Designing a minibinder for a ribosomal protein acetyltransferase

A tryptophan on a β-strand, its broad aromatic ring accompanied by nearby tyrosines, marks this site on the target, [ribosomal protein bS18]-alanine N-acetyltransferase from Eubacteriales.

Target sequence: MNIRKMTEADIAYVSAIEDDIFSDPWKEEDFLKAVDNPDNDYLIVEIDNRLVAYCGYWGIPPEGYIYNVAVHKEYRRQQIAYHMLSFLMDRAKERGITKLTLEVRKSNIPAKSLYERLGFIELGIRKDFYTKPNEDGVIMWYEAIQ

Starting minibinder, 82 residues: SNYSKFPLRVLKFPNFDPDESYEASEVIHGVLGRVLGDDVTEEEFNKRFDEAYERTKNAPTWRDFMFALADYVFELKKELAQ

The predicted pose of the binder on its target:
């Protein structure tokens, strides 16, 4: 397993995973902008030279906002998301980001459990936050211990 | 300071409910407080708030809102560095 910065060369593969997972996926140009912004940190995970996962955050110290977490369907039971997000969170701390926020579908128990293992806590509910299908969102919060 | 000393202005985001509009306004306000710092006038702060609102107001989702705000802040930082 190799975790590295997302580059322009990765975007076609990232976009294919995005289209498969999300009902309102980002376009390739959105990822191009994301990798060009120094306030962002976007990572990909490779296994046997295959891109299998990606994540990213936008950070204005001391706070960051994780709004991309995706793992290829065939790789979800291999702790990939845990290791990828641990790596992202360590990099965020080095950049002065000690507080992180994310949203997750209320029904996504595996993802909520993963974020709790990483030290996130449930902060609140955004009613009817998601569409296709309509569903509440859970706001989760992490603060690094000094 | 990580927060602005200026009053929070709450604006309507057409694709968000009132609670989401309140939170989006808070996010813009807090982010601009961290980017601009304490040495700006209220007039300058409100100008930048209005610009961020105009860039983000039509976002269809929270993820698109956050991305549009990040894009605005990137441009703002380049402007301020000149």
């Amino acid at each position: 397993m190799n975790i590295r910065k997302m580059t322009e060369a990765d975007i076609a593969y990232v976009s294919a995973i995005e289209d498969d997972i999300f009902s309102d996926p980002w376009k390739e140009e959105d990822f191009l902008k994301a990798v060009d912004n120094p306030d962002n940190d976007y990572l990909i995970v490779e296994i046997d030279n295959r891109l299998v996962a990606y994540c990213g955050y936008w950070g204005i110290p001391p706070e960051g906002y994780i709004y991309n977490v995706a793992v290829h369907k065939e790789y979800r039971r291999q702790q990939i998301a845990y290791h990828m997000l641990s790596f992202l969170m360590d990099r965020a701390k080095e950049r002065g980001i000690t507080k992180l926020t994310l949203e997750v579908r209320k029904s996504n128990i595996p993802a909520k459990s993963l974020y709790e293992r990483l030290g996130f806590i449930e902060l609140g509910i955004r009613k009817d936050f998601y569409t296709k299908p309509n569903e509440d969102g859970v706001i989760m919060w992490y603060e690094a211990i000094q | 300071s990580n927060y602005s000393k200026f009053p929070l202005r709450v604006l309507k985001f057409p694709n968000f409910d009132p609670d989401e509009s309140y939170e989006a306004s808070e996010v813009i306000h807090g982010v601009l407080g961290r980017v601009l710092g304490d040495d700006v006038t209220e007039e300058e702060f409100n100008k930048r708030f209005d610009e961020a609102y105009e860039r983000t107001k039509n976002a269809p989702t929270w993820r698109d809102f956050m991305f549009a705000l990040a894009d605005y802040v990137f441009e703002l930082k380049k402007e301020l560095a000149q």

The binder meets target Trp58 and its surroundings with helices 1 and 3. Every mutation is in the binder, and residues belong to the binder unless marked as the target's. Each trial is compared with the reference, the best design so far. All structures and binding effects here are computed, and only experiments could confirm them.

1. Is glycine in place of Ala70 predicted to be deleterious to binding? Result: No, it is about neutral. Alanine on helix 3 rests against target Trp58, while glycine only grazes target Trp58 and Asn37. The methyl group seems to contribute little, and the reference is unchanged.

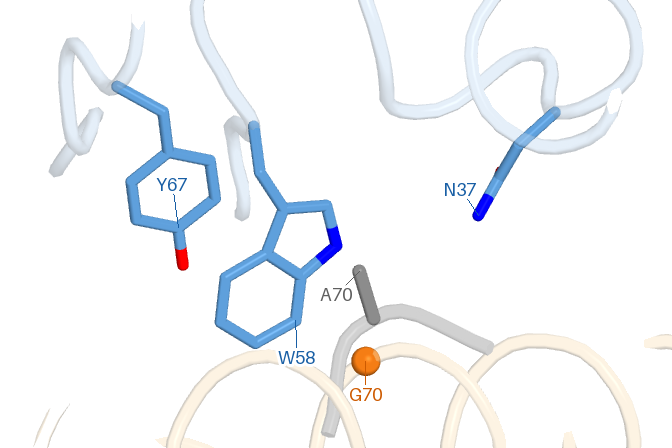
Glycine in place of Ala70 near target Asn37, Trp58 and Tyr67, with the old side chain gray, the new residue orange and target residues blue. Dashes in these pictures mark polar contacts in a single prediction; the description keeps to bonds found in a majority of the models.

2. True or false: with glycine in place of Pro60 and phenylalanine in place of Leu69, predicted binding is less tight than the reference's. Result: True, it is less tight. Loop position 60 has no steady target contact either way, and position 69 on helix 3 stays against target Trp58. A looser loop or a bulkier side chain could be responsible; neither is kept.

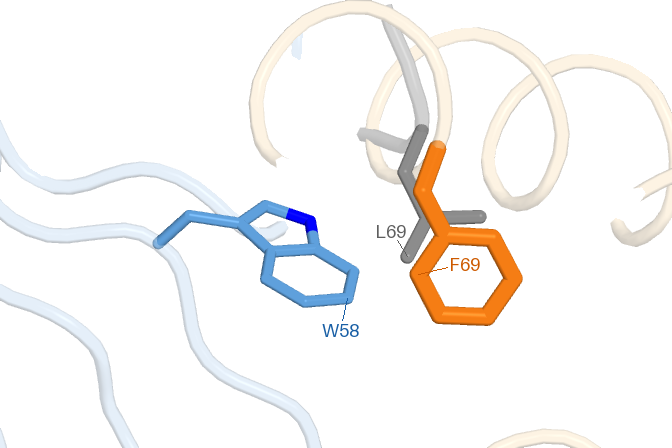
Phenylalanine in place of Leu69, beside target Trp58.

3. Might the variant with isoleucine in place of Met66 be expected to bind more poorly? Result: No; binding should be similar. From helix 3, both side chains lie against target Trp58, Tyr65 and Tyr67, suggesting that this aromatic patch accepts either medium-sized hydrophobic residue. Met66 stays.

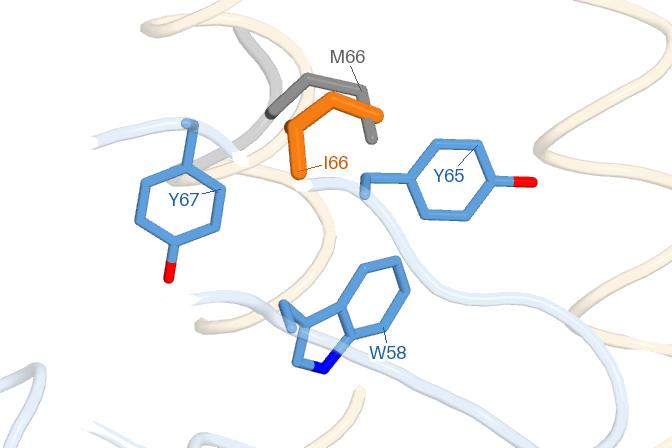
Isoleucine in place of Met66, with target Trp58, Tyr65 and Tyr67.

4. So if I introduce phenylalanine in place of Lys77, does predicted binding go down? Result: Yes, it drops steeply. Lysine on helix 3 forms a salt bridge with target Asp39, which an uncharged ring cannot do. That loss is a plausible cause, but the variant's placement on the target is too uncertain to describe new contacts.

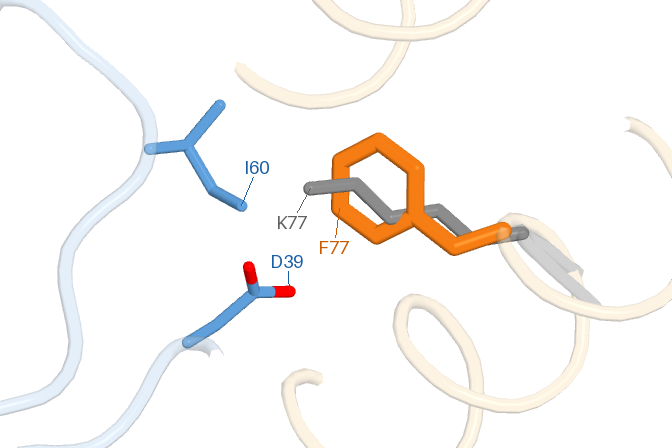
Phenylalanine in place of Lys77, overlaid on the earlier design's pose near target Asp39 and Ile60.

5. Is leucine in place of Phe67 deleterious to modelled binding? Result: No; it is advantageous. This helix 3 position keeps its contact with target Trp26 and trades target Asp30 for target Tyr67. The Met66 backbone gains a hydrogen bond to that tyrosine, although Arg63 loses one to the backbone of target Asp24. The smaller side chain may let the helix settle better. Leu67 joins the reference.

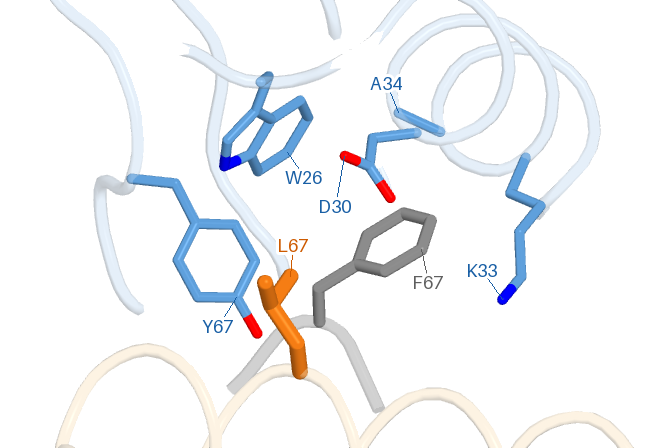
Leucine in place of Phe67, near target Trp26, Asp30 and Tyr67.

6. True or false: the variant with glutamate in place of Val31 is predicted to bind less tightly. Result: True, far less tightly. Valine on helix 1 touches target Trp58. Glutamate keeps that contact and hydrogen-bonds to target Tyr65, but brings negative charge close to target Glu63. Repulsion may explain the decline, along with the hydrogen bonds lost by Arg34 and Met66.

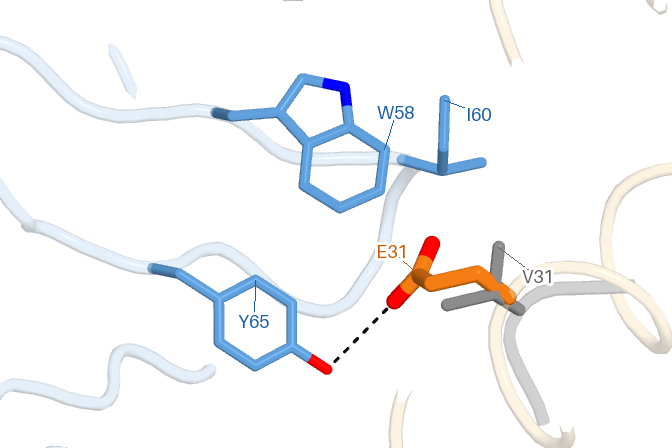
Glutamate in place of Val31, with target Trp58, Ile60 and Tyr65.

7. Might glutamate in place of Ala70, together with tyrosine in place of Phe74, be expected to weaken binding? Result: No; the variant should bind better. On helix 3, Glu70 retains alanine's contact with target Trp58 and adds hydrogen bonds to target Asn37 and Asn40. Tyr74 keeps a ring against target Asn37 and Pro38 and adds a hydrogen bond to target Asp36. Both appear suited to this polar patch, though their effects cannot be separated. Both are carried forward.

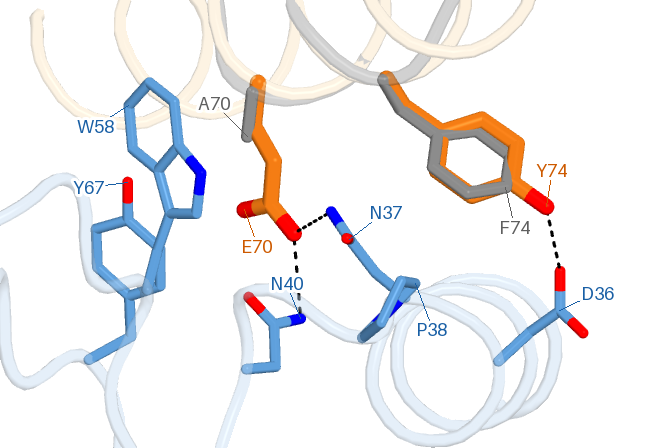
Glutamate in place of Ala70 and tyrosine in place of Phe74, near target Asp36, Asn37, Asn40 and Trp58.

8. If I put isoleucine in place of Glu23, does computed binding go down? Result: Yes, sharply. Glutamate on helix 1 makes a salt bridge with target Arg126. Isoleucine still touches the arginine, but nonpolar contact seems a poor substitute for paired charges.

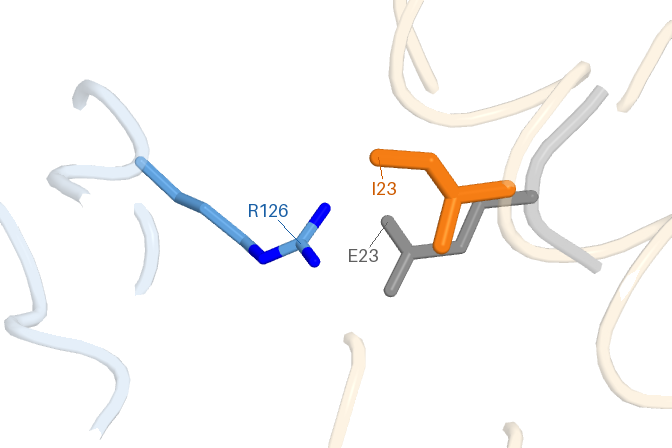
Isoleucine in place of Glu23, beside target Arg126.

9. Is tyrosine in place of Glu70 predicted to be deleterious? Result: Yes, strongly so. Tyrosine lies against target Asn40, Trp58 and Tyr67 and preserves the hydrogen bond to target Asn40, but not the one to target Asn37. Tyr74 also loses touch with target Pro38. Since even glycine is tolerated here in the starting design, the ring's bulk may matter as well as the missing bond.

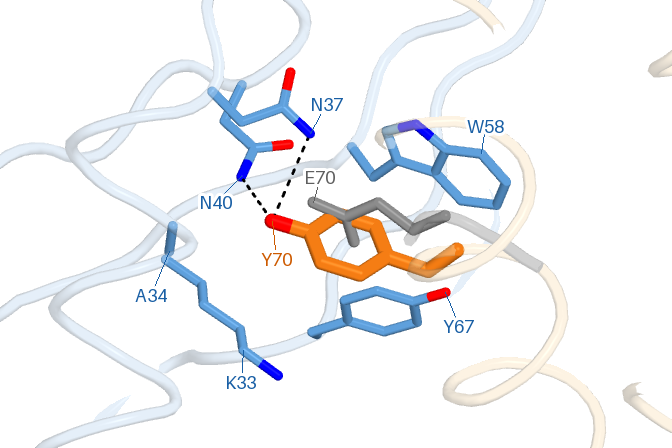
Tyrosine in place of Glu70, with target Asn37, Asn40, Trp58 and Tyr67.

10. True or false: methionine in place of Leu69 loosens predicted binding. Result: False; binding is roughly equal. Both residues contact target Trp58, and a flexible hydrophobic chain of similar size appears to do the same job. The reference keeps leucine.

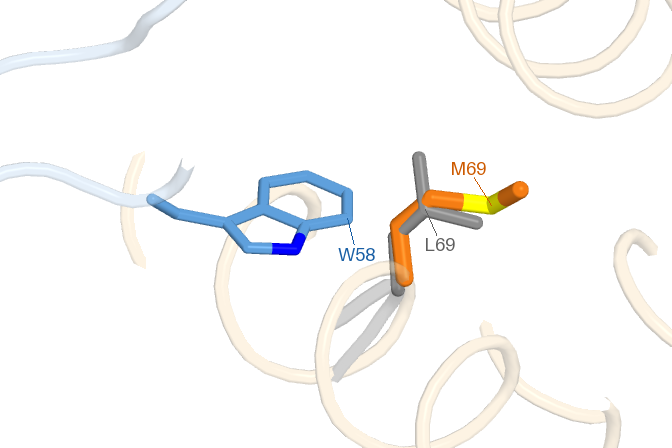
Methionine in place of Leu69, beside target Trp58.

11. Might the variant with phenylalanine in place of Val73 bind more poorly? Result: Yes, much poorer binding is expected. Either residue touches target Trp58 from helix 3, and Val31 gains contact with target Ile60. The contacts do not explain the loss, though the ring may be too large.

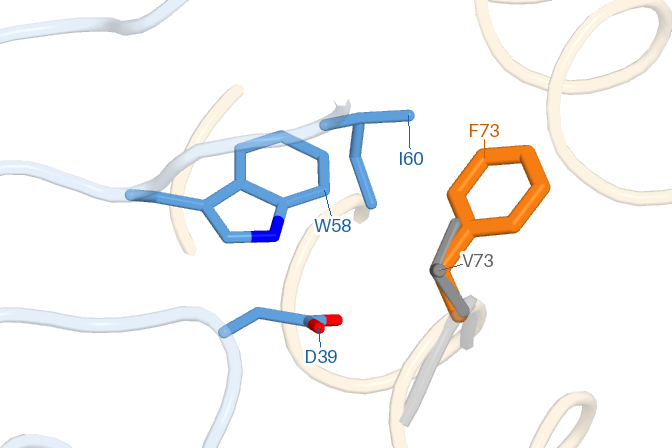
Phenylalanine in place of Val73, near target Asp39, Trp58 and Ile60.

12. So if I introduce alanine in place of Arg34, does modelled binding go down? Result: Yes, it drops. From helix 1, arginine lies along the target's Ile60, Pro62 and Glu63, forms a salt bridge with that glutamate, and hydrogen-bonds to the target's Tyr65 and Ile60 backbone. Alanine only brushes target Ile60 and Pro61, and is probably too short to make up for these losses.

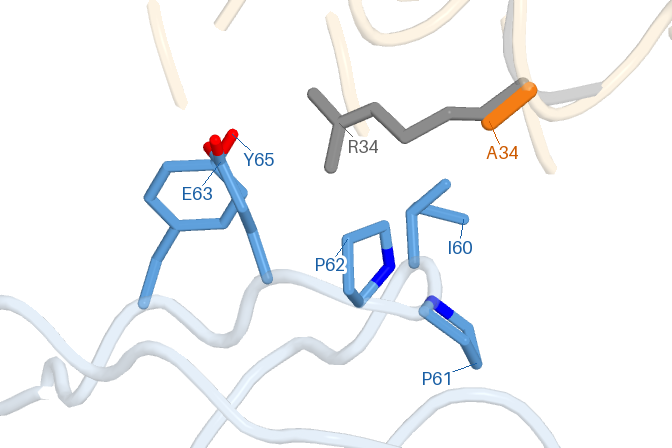
Alanine in place of Arg34, with target Ile60, Pro61, Glu63 and Tyr65.

13. Is tyrosine in place of Arg34 deleterious to predicted binding? Result: Yes, severely. The ring rests on target Ile60 and Pro61 but reproduces neither the salt bridge nor the hydrogen bonds. Size alone is apparently not enough, and a rigid ring may fit this target loop poorly.

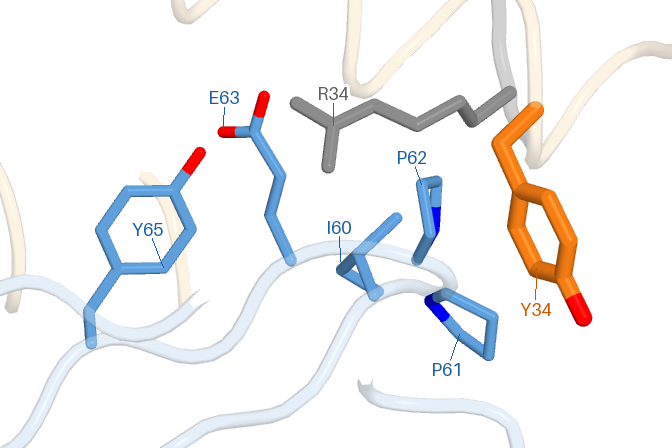
Tyrosine in place of Arg34, near target Ile60, Pro61 and Glu63.

14. True or false: with phenylalanine in place of Tyr3 and tyrosine in place of Arg63, computed binding is less tight. Result: True, by a wide margin. Loop position 3 loses a faint contact with target Glu63. On helix 3, Arg63 only skims target Asp24, Trp26, Phe129 and Tyr130, whereas tyrosine sits against target Tyr67 and Phe129. These contacts leave the decline unexplained, and neither mutation can be singled out.

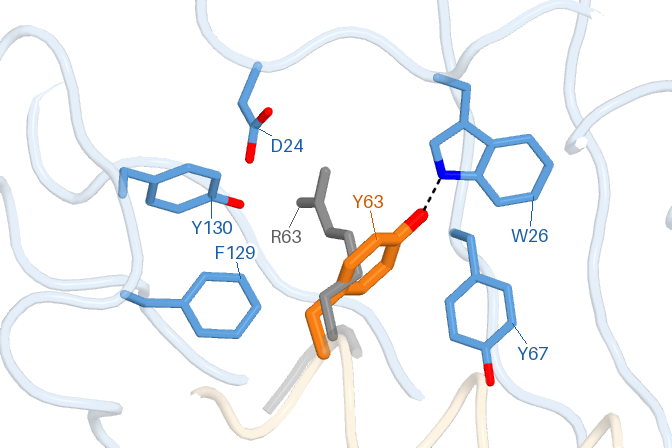
Tyrosine in place of Arg63, with target Asp24, Trp26, Tyr67 and Phe129.

15. Might arginine in place of Tyr3 weaken binding? Result: Yes, poorer binding is expected. Tyrosine just reaches target Glu63, and arginine finds no lasting target partner despite its complementary charge. So small a change in contacts offers no clear explanation.

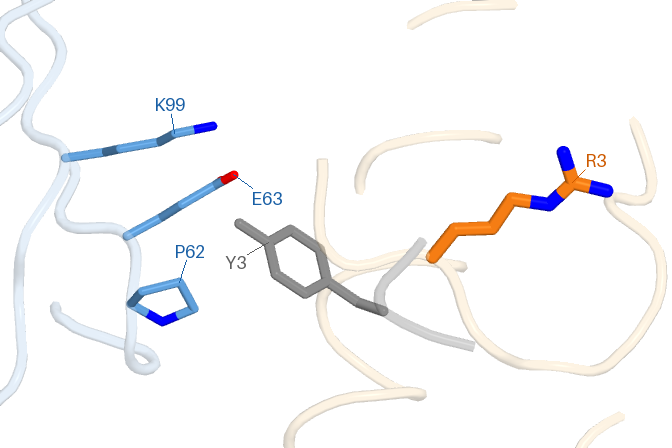
Arginine in place of Tyr3, with target Pro62, Glu63 and Lys99.

16. If I put lysine in place of Val27, does predicted binding go down? Result: No, it goes up. Valine on helix 1 makes no consistent target contact, while the longer, positive lysine forms a salt bridge with target Glu63. Glu20 also pairs with target Arg126, Thr61 meets target Phe129, and Arg34 shifts a hydrogen bond from target Tyr65 to the backbone of target Pro61. Better charge matching probably helps. Lys27 joins the reference.

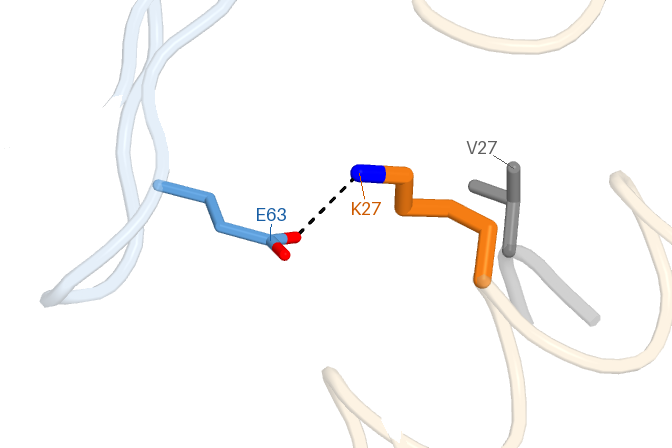
Lysine in place of Val27, beside target Glu63.

17. Is glutamine in place of Arg34 predicted to be deleterious? Result: No, it is about neutral. Glutamine touches target Ile60 but gives up arginine's hydrogen bonds to the target backbone and its salt bridge with target Glu63. With Lys27 now pairing with that glutamate, arginine may matter less, or glutamine may simply fit better than alanine and tyrosine. Arg34 stays.

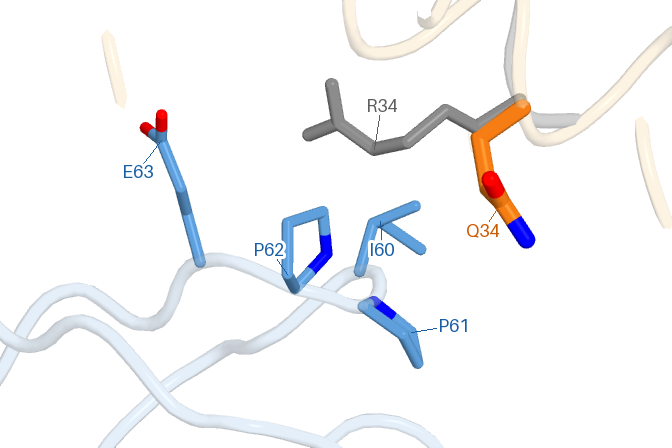
Glutamine in place of Arg34, near target Ile60, Pro61, Pro62 and Glu63.

18. True or false: the variant with phenylalanine in place of Met66 is modelled as binding less tightly. Result: True, much less tightly. Like methionine, it contacts target Trp58 and Tyr65, and it adds packing against target Tyr67. However, Arg34 loses its salt bridge, Trp62 leaves target Tyr65, and Arg63 leaves target Phe129. The ring may push its neighbours out of position.

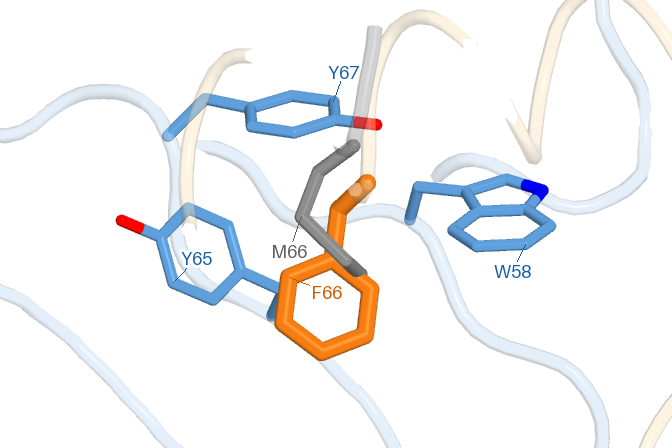
Phenylalanine in place of Met66, with target Trp58, Tyr65 and Tyr67.

19. Might the variant with tryptophan in place of Met66 bind more poorly? Result: Yes, far poorer binding is expected. Tryptophan meets the same target rings as phenylalanine and keeps the backbone hydrogen bond to target Tyr67, but Arg34, Trp62 and Arg63 suffer the same losses. Given the earlier tolerance of isoleucine, excess bulk is the likely cause.

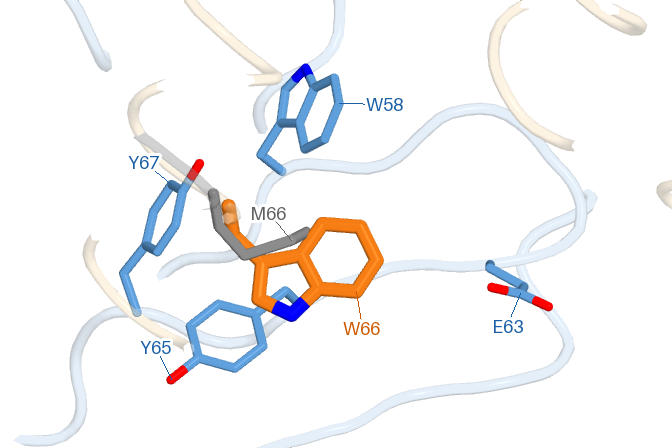
Tryptophan in place of Met66, near target Trp58, Glu63, Tyr65 and Tyr67.

The best design overall comes from trial 16 and carries Lys27, Leu67, Glu70 and Tyr74. It is predicted to bind far better than the starting design, with a confidently modelled interface.

Final sequence: SNYSKFPLRVLKFPNFDPDESYEASEKIHGVLGRVLGDDVTEEEFNKRFDEAYERTKNAPTWRDFMLALEDYVYELKKELAQ

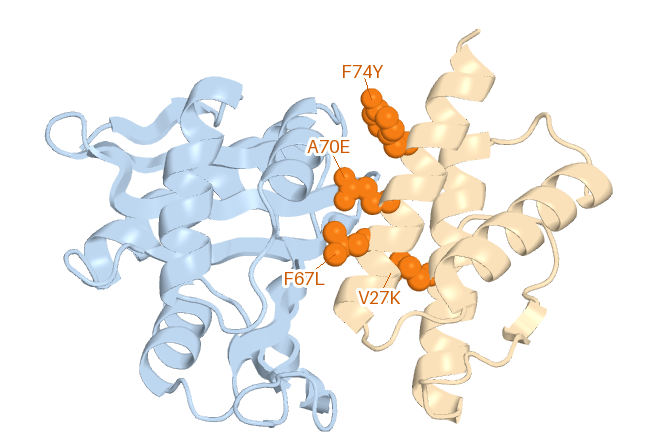
The whole final complex, with the target pale blue, the binder pale orange and side chains that differ from the start as orange spheres.

What does this target want from a binder? Over the target's aromatic Trp26, Trp58, Tyr65 and Tyr67, the predictions favor modest hydrophobic side chains: valine at binder positions 31 and 73, methionine or isoleucine at 66, leucine at 67, and leucine or methionine at 69.

Around that core, they favor complementary charges: Glu23 for target Arg126, Lys27 for target Glu63 and Lys77 for target Asp39. Glu70 and Tyr74, favored as a pair, supply hydrogen bonds to target Asp36, Asn37 and Asn40. Position 34 suits a flexible polar residue, either arginine or, with Lys27 present, glutamine. The predictions argue against aromatic rings at 34, 66, 70 and 73, negative charge at 31, arginine at 3, and hydrophobic replacements for the charged residues at 23 and 77.